Interviewer: How does a small helical binder cover a patch where nonpolar side chains lie among charged groups and polar loops? That is the problem posed by this site on 73_t:CDS:1, from Racocetra fulgida.

The target sequence, possibly a single domain, is: MANAFPSQLVKRQSSFGSCPAFLDIPKITNVTLIPDPPKANSPLEVKGSANTNDDIVDGMFFVFKIFNGNEKIYSNAIGICDVVTDCPTKVFDFDERYDLKDLPSSYSITVAIGANSSILACGFAQVN

The starting minibinder is: VFHFHLNYGLNEIDFFLQFVAQVANELKKRGGPASKEEQAELKRLYEIEKKEYEAEMAKKKAQ

The two are predicted to dock like this:
């Protein structure tokens, strides 16, 4: 029982919250990173769900980025309606895999849904 | 006072996310989240930068 506490053997999971400056945009907080925290030069699985107030339509992207301060160090985007069959929709359940490169000891992760000046959802985590 | 170094050559969602990253970095340096007043200022500054970004993109299309 008490001897199986995973927290003693596992690094802290990254906690996703609202994107800074945009607390009124629907937040993407249901995010699971595998591994957590991400590991340099290794695969990362990013899975979870996002809910939007406005419809996700063709031409909108799910965007994953990693920043070191102001420097972008990883970027990926996919067309949501290219991988789901139910657009327009207000829900995107994602399960994406990325091949990460080098990572610094501290960095931030941002996930977002949007296009063309319309940002429908945004999630942010700081990894230290 | 917030100061930003934005790349206007990015597509729109990347421009937004660049702004998010710079805000996050500034708040990290300050050691805490933005106050309600700071949050309002950040949104105002974003709208200004977005209008400049949109103007730059329109110029490029007209050329």
């Amino acid at each position: 029982m008490a001897n199986a506490f995973p927290s003693q053997l596992v690094k802290r999971q990254s906690s996703f919250g609202s994107c800074p400056a945009f607390l009124d945009i629907p937040k993407i907080t249901n995010v699971t990173l595998i591994p957590d925290p991400p590991k340099a030069n290794s695969p990362l699985e990013v899975k979870g769900s996002a809910n939007t107030n406005d419809d996700i339509v063709d031409g909108m992207f799910f965007v994953f980025k990693i920043f070191n301060g102001n420097e972008k160090i990883y970027s990926n985007a996919i067309g949501i309606c290219d991988v789901v069959t139910d657009c327009p929709t207000k829900v995107f359940d994602f399960d994406e895999r990325y091949d990460l490169k080098d990572l610094p000891s501290s960095y931030s992760i941002t996930v977002a849904i949007g296009a063309n000046s319309s940002i429908l959802a945004c999630g942010f985590a700081q990894v230290n | 006072v917030f100061h930003f170094h934005l790349n206007y050559g990015l597509n729109e969602i990347d421009f937004f996310l660049q702004f998010v990253a710079q805000v996050a970095n500034e708040l990290k340096k300050r050691g805490g989240p933005a106050s309600k007043e700071e949050q309002a200022e950040l949104k105002r500054l974003y709208e200004i930068e977005k209008k400049e970004y949109e103007a730059e993109m329109a110029k490029k299309k007209a050329q």

Designer: It has to bury nonpolar surface without stranding polar groups away from water. Helix 1 lies across the target's strands and neighbouring loops, while helix 2 mainly meets one loop. All structures and binding effects here are computed, and only experiments could confirm them. Each variant is compared with the reference, the best design so far.

Interviewer: What does V20Y/Q39I do, with one replacement in each helix?

Designer: Predicted affinity is lower. In the reference, binder V20 rests against target C19 and F22, and binder Q39 hydrogen-bonds to the backbone of target A21. Tyrosine may be too bulky, and isoleucine's side chain cannot make that bond. The variant has no reliable modelled placement, however, and neither replacement can be singled out.

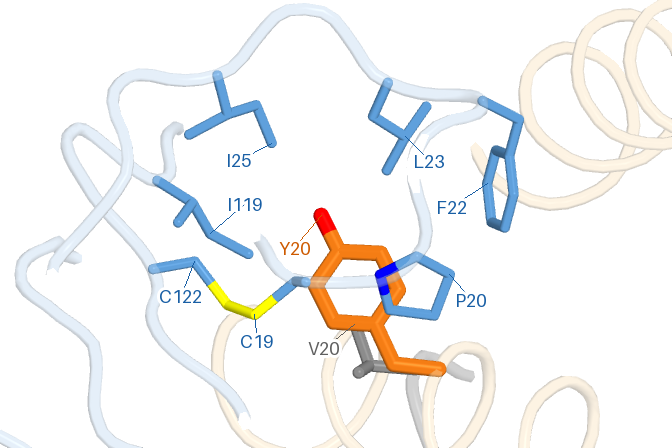
V20Y is shown with the old side chain in gray, the new one in orange, and target residues including C19 and F22 in blue. Each close-up shows one of several predicted models, with close polar atoms joined by dashes; the text follows the consensus of the predictions, so the two can differ.

Interviewer: And L17M, in helix 1?

Designer: Computed binding goes up sharply, and this becomes the reference. Leucine sits on the target's strands against V63, K65, T110 and A112. Methionine keeps those neighbours and also reaches target V111. Its longer, unbranched chain probably follows this surface more closely while staying nonpolar.

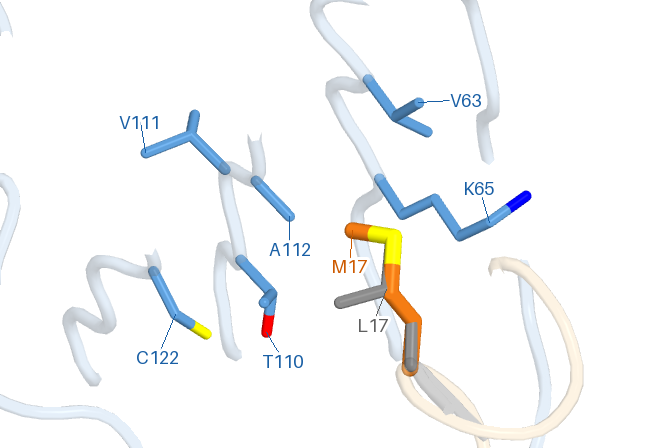
L17M is shown with target V63, K65, T110, V111 and A112.

Interviewer: How does M17Q/K28E fare, both in helix 1?

Designer: It is predicted to be very harmful. Binder Q17 hydrogen-bonds to the backbones of target V63 and T110, but brings a polar amide into a largely nonpolar spot. Binder K28 bonds to target S106, whereas glutamate only grazes target Q126 and N128. Either replacement could be responsible.

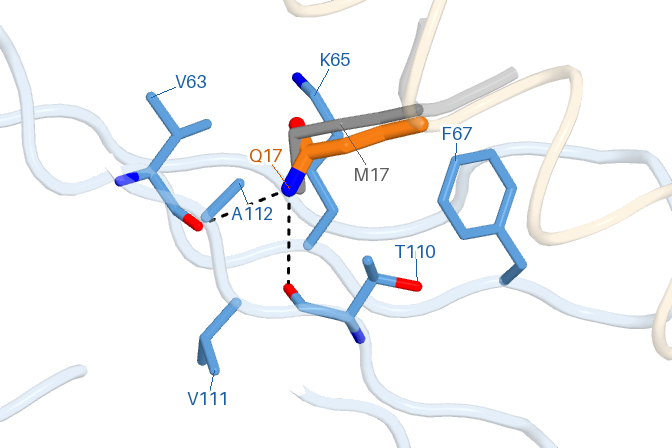
M17Q is shown among target V63, K65, F67, T110 and A112.

Interviewer: What about M17Q alone?

Designer: Predicted affinity is much lower, so this replacement does damage by itself. Glutamine bonds to the backbone of target V63 but loses the contact with V111. It is about as long as methionine, which points to polarity: the new bond probably fails to repay the cost of stripping water from the amide. Binder M17 stays.

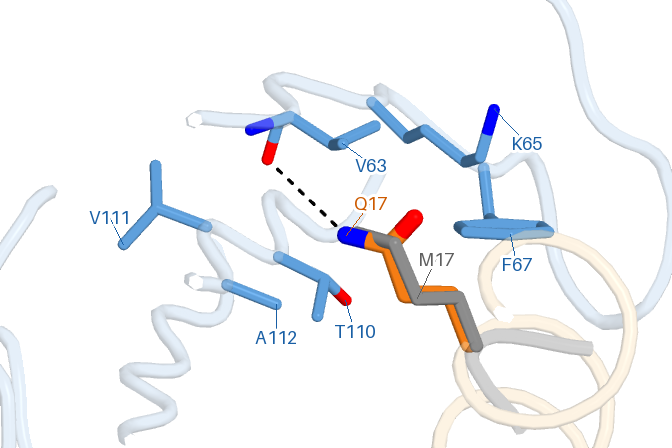
M17Q is shown beside target V63, T110, V111 and A112.

Interviewer: What happens with F16Y, in helix 1?

Designer: Computed binding drops steeply. Binder F16 nestles among target F22, I25, I119 and C122, a hydrophobic cluster. Tyrosine adds only a hydroxyl, but that group needs both room and a polar partner, and may find neither. This remains an inference, because the variant cannot be placed with confidence.

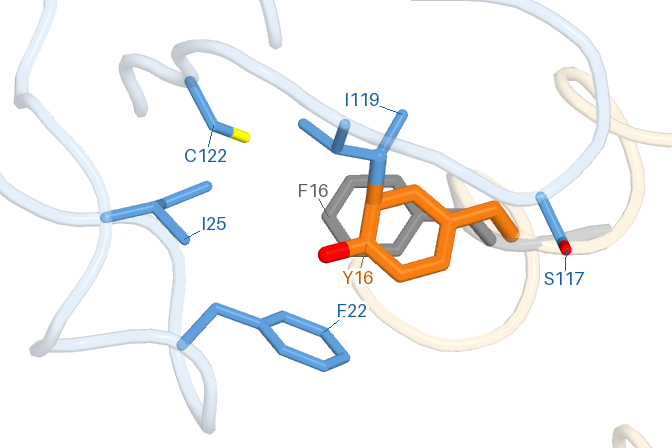
F16Y is shown with target F22, I25, I119 and C122.

Interviewer: And E12I/A24M, along the same helix?

Designer: The pair is expected to hurt badly. Binder E12 lies against target N116 and S117 and bonds to the S117 backbone, while binder A24 meets target F124. Isoleucine gives up the polar group, and methionine may crowd a space suited to alanine. The modelled complex is too uncertain to show whether either matters.

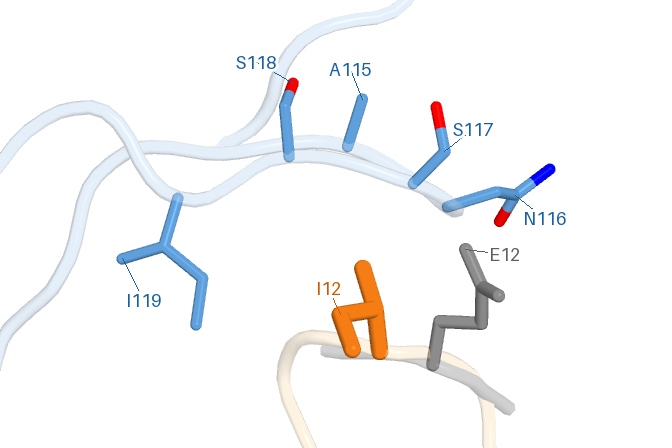
E12I is shown near target N116, S117, S118 and I119.

Interviewer: What does Q18N do, also in helix 1?

Designer: It is predicted to be harmful. Binder Q18 only brushes target F67, and the shorter asparagine makes similarly faint contact with target F67 and N70. The contacts do not explain the loss. Asparagine is generally less comfortable in a helix, which might contribute.

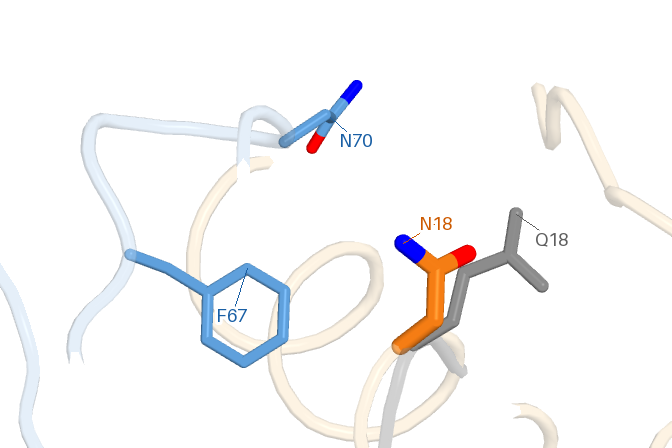
Q18N is shown with target F67 and N70.

Interviewer: How about E12D?

Designer: Computed binding goes down. Aspartate keeps the charge, the contacts with target N116 and S117, and the bond to the S117 backbone, so no missing interaction accounts for it. Its shorter reach or weaker preference for helices may play a part.

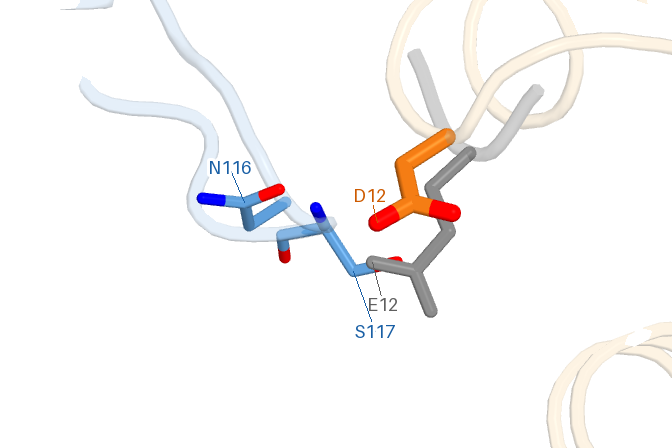
E12D is shown beside target N116 and S117.

Interviewer: What follows from D14Q, in helix 1?

Designer: Predicted affinity is far lower. Binder D14 forms a salt bridge with target K65. Glutamine still touches that lysine but cannot balance its charge. Since the lysine also lies against binder M17, it may be partly shielded from water, which would make a negative partner especially valuable.

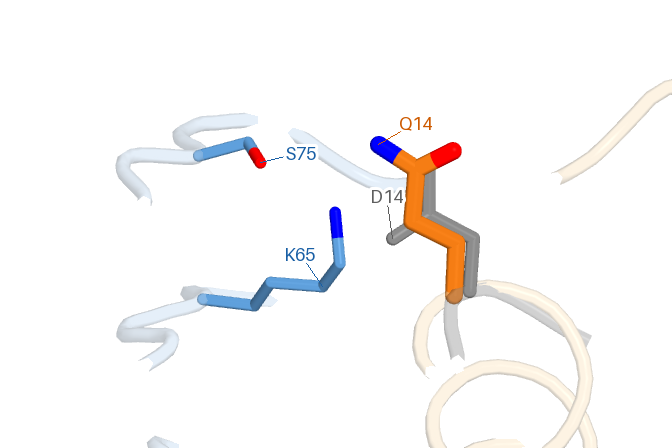
D14Q is shown with target K65 and S75.

Interviewer: And A21S, further along the binder's helix 1?

Designer: That is expected to hurt a great deal. The alanine rests on target F67, whereas serine hydrogen-bonds to target S108 and the backbone of G69. New contacts appear elsewhere, including binder D14 with target F67 and K72, but binder I13 loses target G114, and binder M17 loses target V111 and A112. The helix seems to shift, trading snug packing for polar bonds.

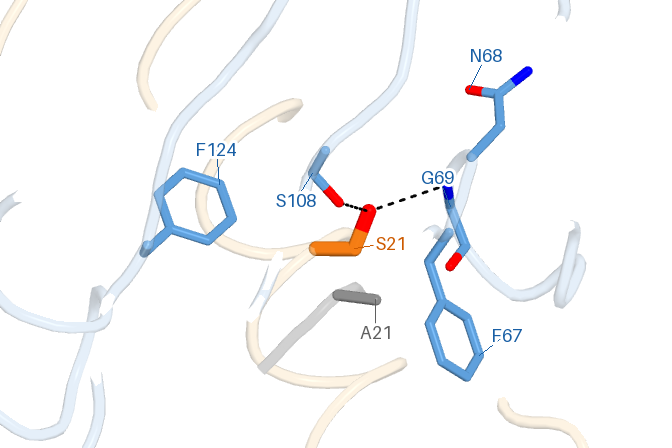
Binder A21S is shown with target F67, G69 and S108.

Interviewer: Where does Q18I come out?

Designer: Computed binding falls a long way. Isoleucine settles against target F67, which glutamine hardly reaches, so the contacts offer no explanation. Like asparagine, this beta-branched residue tends to favor helices less than glutamine does, though that may be only part of the story. The reference still carries L17M alone.

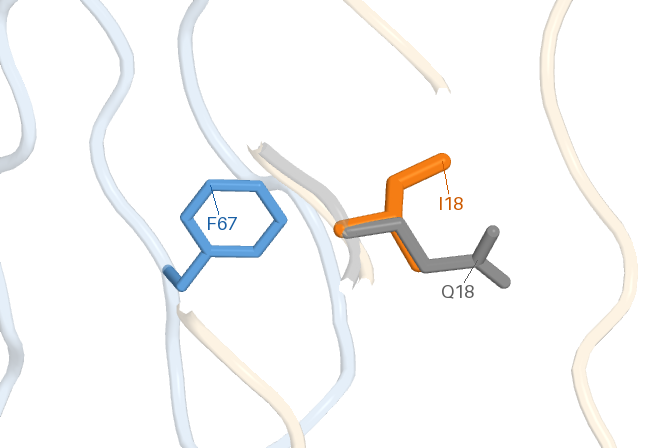
Q18I is shown next to target F67.

Interviewer: What about K43R/Y46W, in helix 2?

Designer: The pair is predicted to be helpful, and both replacements join L17M in the reference. Arginine preserves lysine's salt bridge to target D24 and adds packing against target A21 and F22. Tryptophan, like tyrosine, lies on target F22, but offers a broader ring system. Together they may cover this loop better, though neither can take the credit separately.

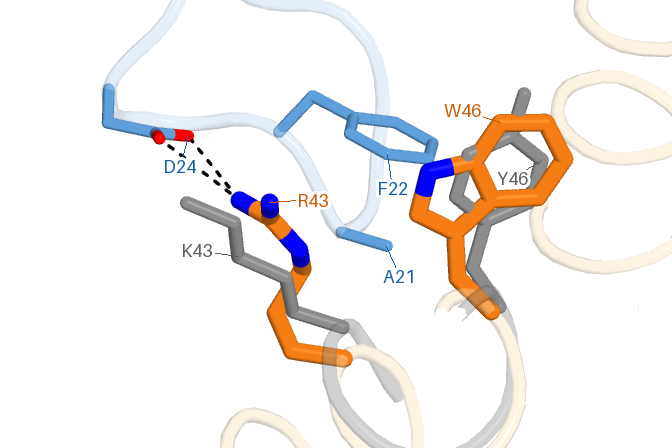
K43R/Y46W is shown with target A21, F22 and D24.

Interviewer: How does M17F/R43K compare?

Designer: Predicted affinity is much lower, and no dependable bound arrangement emerges. A rigid ring may not fit where binder M17 lies among target V63, T110 and A112. Returning to lysine may also sacrifice arginine's packing on target A21 and F22. The effects cannot be separated, and neither replacement is kept.

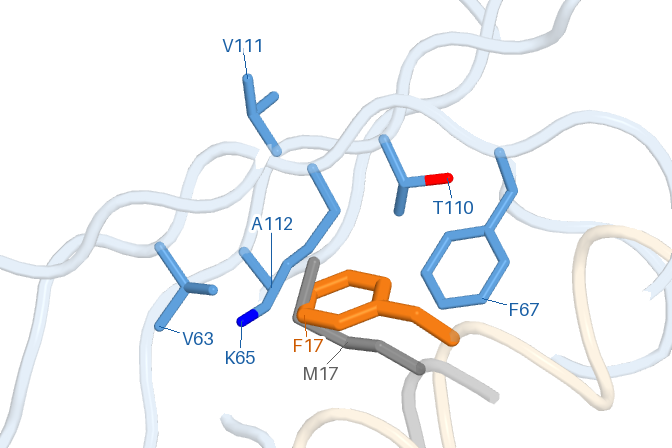
M17F is shown among target V63, K65, T110 and A112.

Interviewer: What does E12F do?

Designer: Computed binding goes up, and F12 enters the reference. In the preceding reference, binder E12 packs only against target N116. Phenylalanine spans target N116, S117, S118 and I119, and neighbouring binder I13 gains contacts with target F61 and A115. A broad ring appears to suit this stretch, polar though much of it is. The earlier isoleucine has a different shape and comes paired with A24M, so it does not test the same idea.

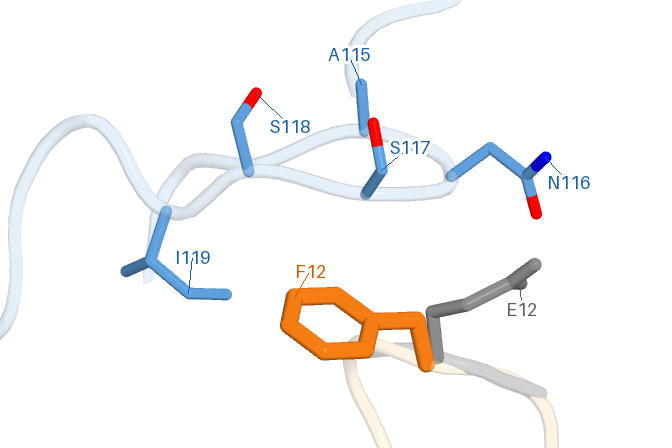
E12F is shown with target A115, N116, S117, S118 and I119.

Interviewer: And F12Y/N25S, both in helix 1?

Designer: It is predicted to be harmless, with about the same computed binding, so the reference stays. Tyrosine covers the same target residues as phenylalanine. Serine keeps binder N25's contact with target G69 but loses its hydrogen bond to target N70, while binder K28 gains one to target N128. Both replacements may be tolerated, or their effects may cancel.

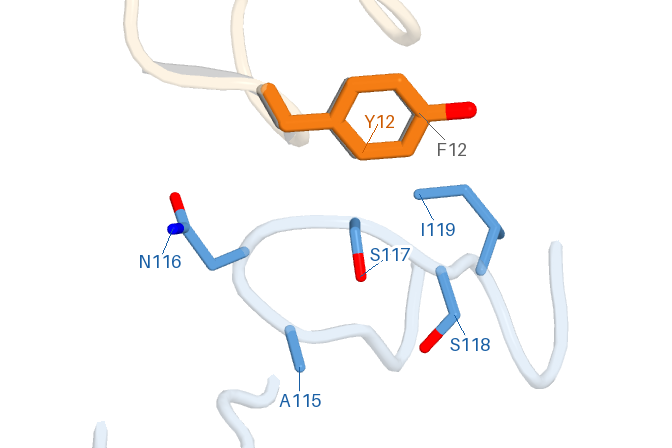
F12Y is shown beside target N116, S117, S118 and I119.

Interviewer: What happens with F19E/N25D, in that same helix?

Designer: The combination is expected to hurt severely. Binder F19 leans on target F22, while glutamate finds no lasting contact. Aspartate stays by target G69 but lacks the bond to N70. Elsewhere, binder Q18 and E54 gain hydrogen bonds, but binder F12 loses target S118 and binder I13 loses target I119. Lost aromatic packing and added negative charge are both plausible causes, and neither replacement is carried forward.

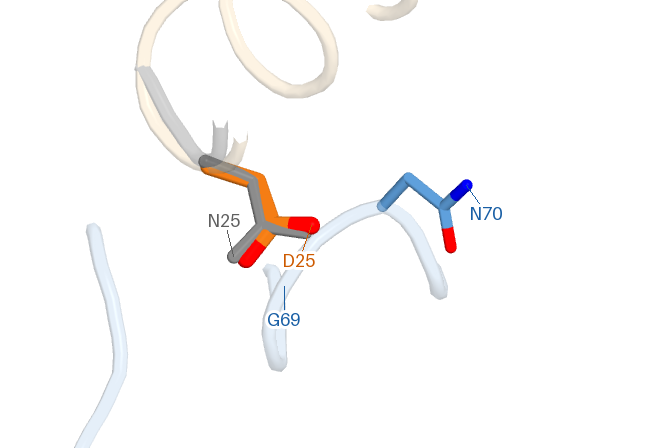
N25D is shown with target G69 and N70.

Interviewer: Which design is best overall?

Designer: The one carrying E12F/L17M/K43R/Y46W. Its predicted affinity is far higher than that of the start, and its interface is modelled with confidence.

Its sequence is: VFHFHLNYGLNFIDFFMQFVAQVANELKKRGGPASKEEQAELRRLWEIEKKEYEAEMAKKKAQ

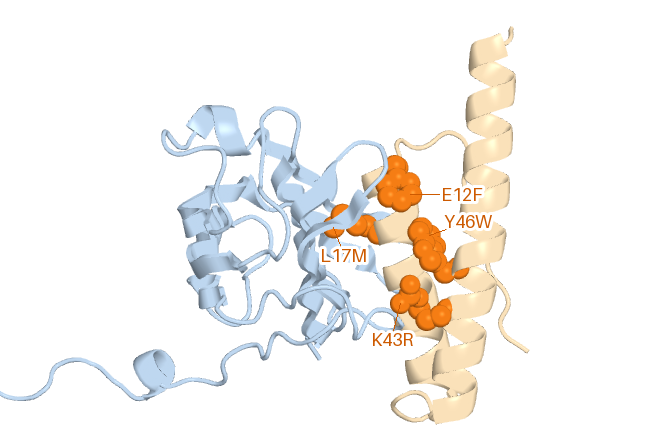
The whole final complex is shown with the target in pale blue, the binder in pale orange, and side chains that differ from the start as orange spheres.

Interviewer: So what does this target want from a binder?

Designer: The predictions favor a closely fitted nonpolar face on helix 1. That means flexible methionine at binder position 17 over the strands, phenylalanine at 16 in the hydrophobic cluster, alanine at 21 against target F67, and an aromatic ring at 12 along target N116 to I119. They also favor a negative charge at binder 14, opposite target K65. On helix 2, they favor R43 and W46 as a pair, keeping the salt bridge to target D24 and joining binder F16, F19 and V20 around target F22.

They argue against adding polar groups at binder 16, 17 or 21, neutralizing 14, shortening 12 to aspartate, or replacing Q18 with asparagine or isoleucine. Bulkier residues at 17, 20 and 24 and acids at 19 and 25 are suspect too, although that evidence comes only from paired replacements. On this surface, an extra modelled hydrogen bond is a poor trade for well-fitted nonpolar packing.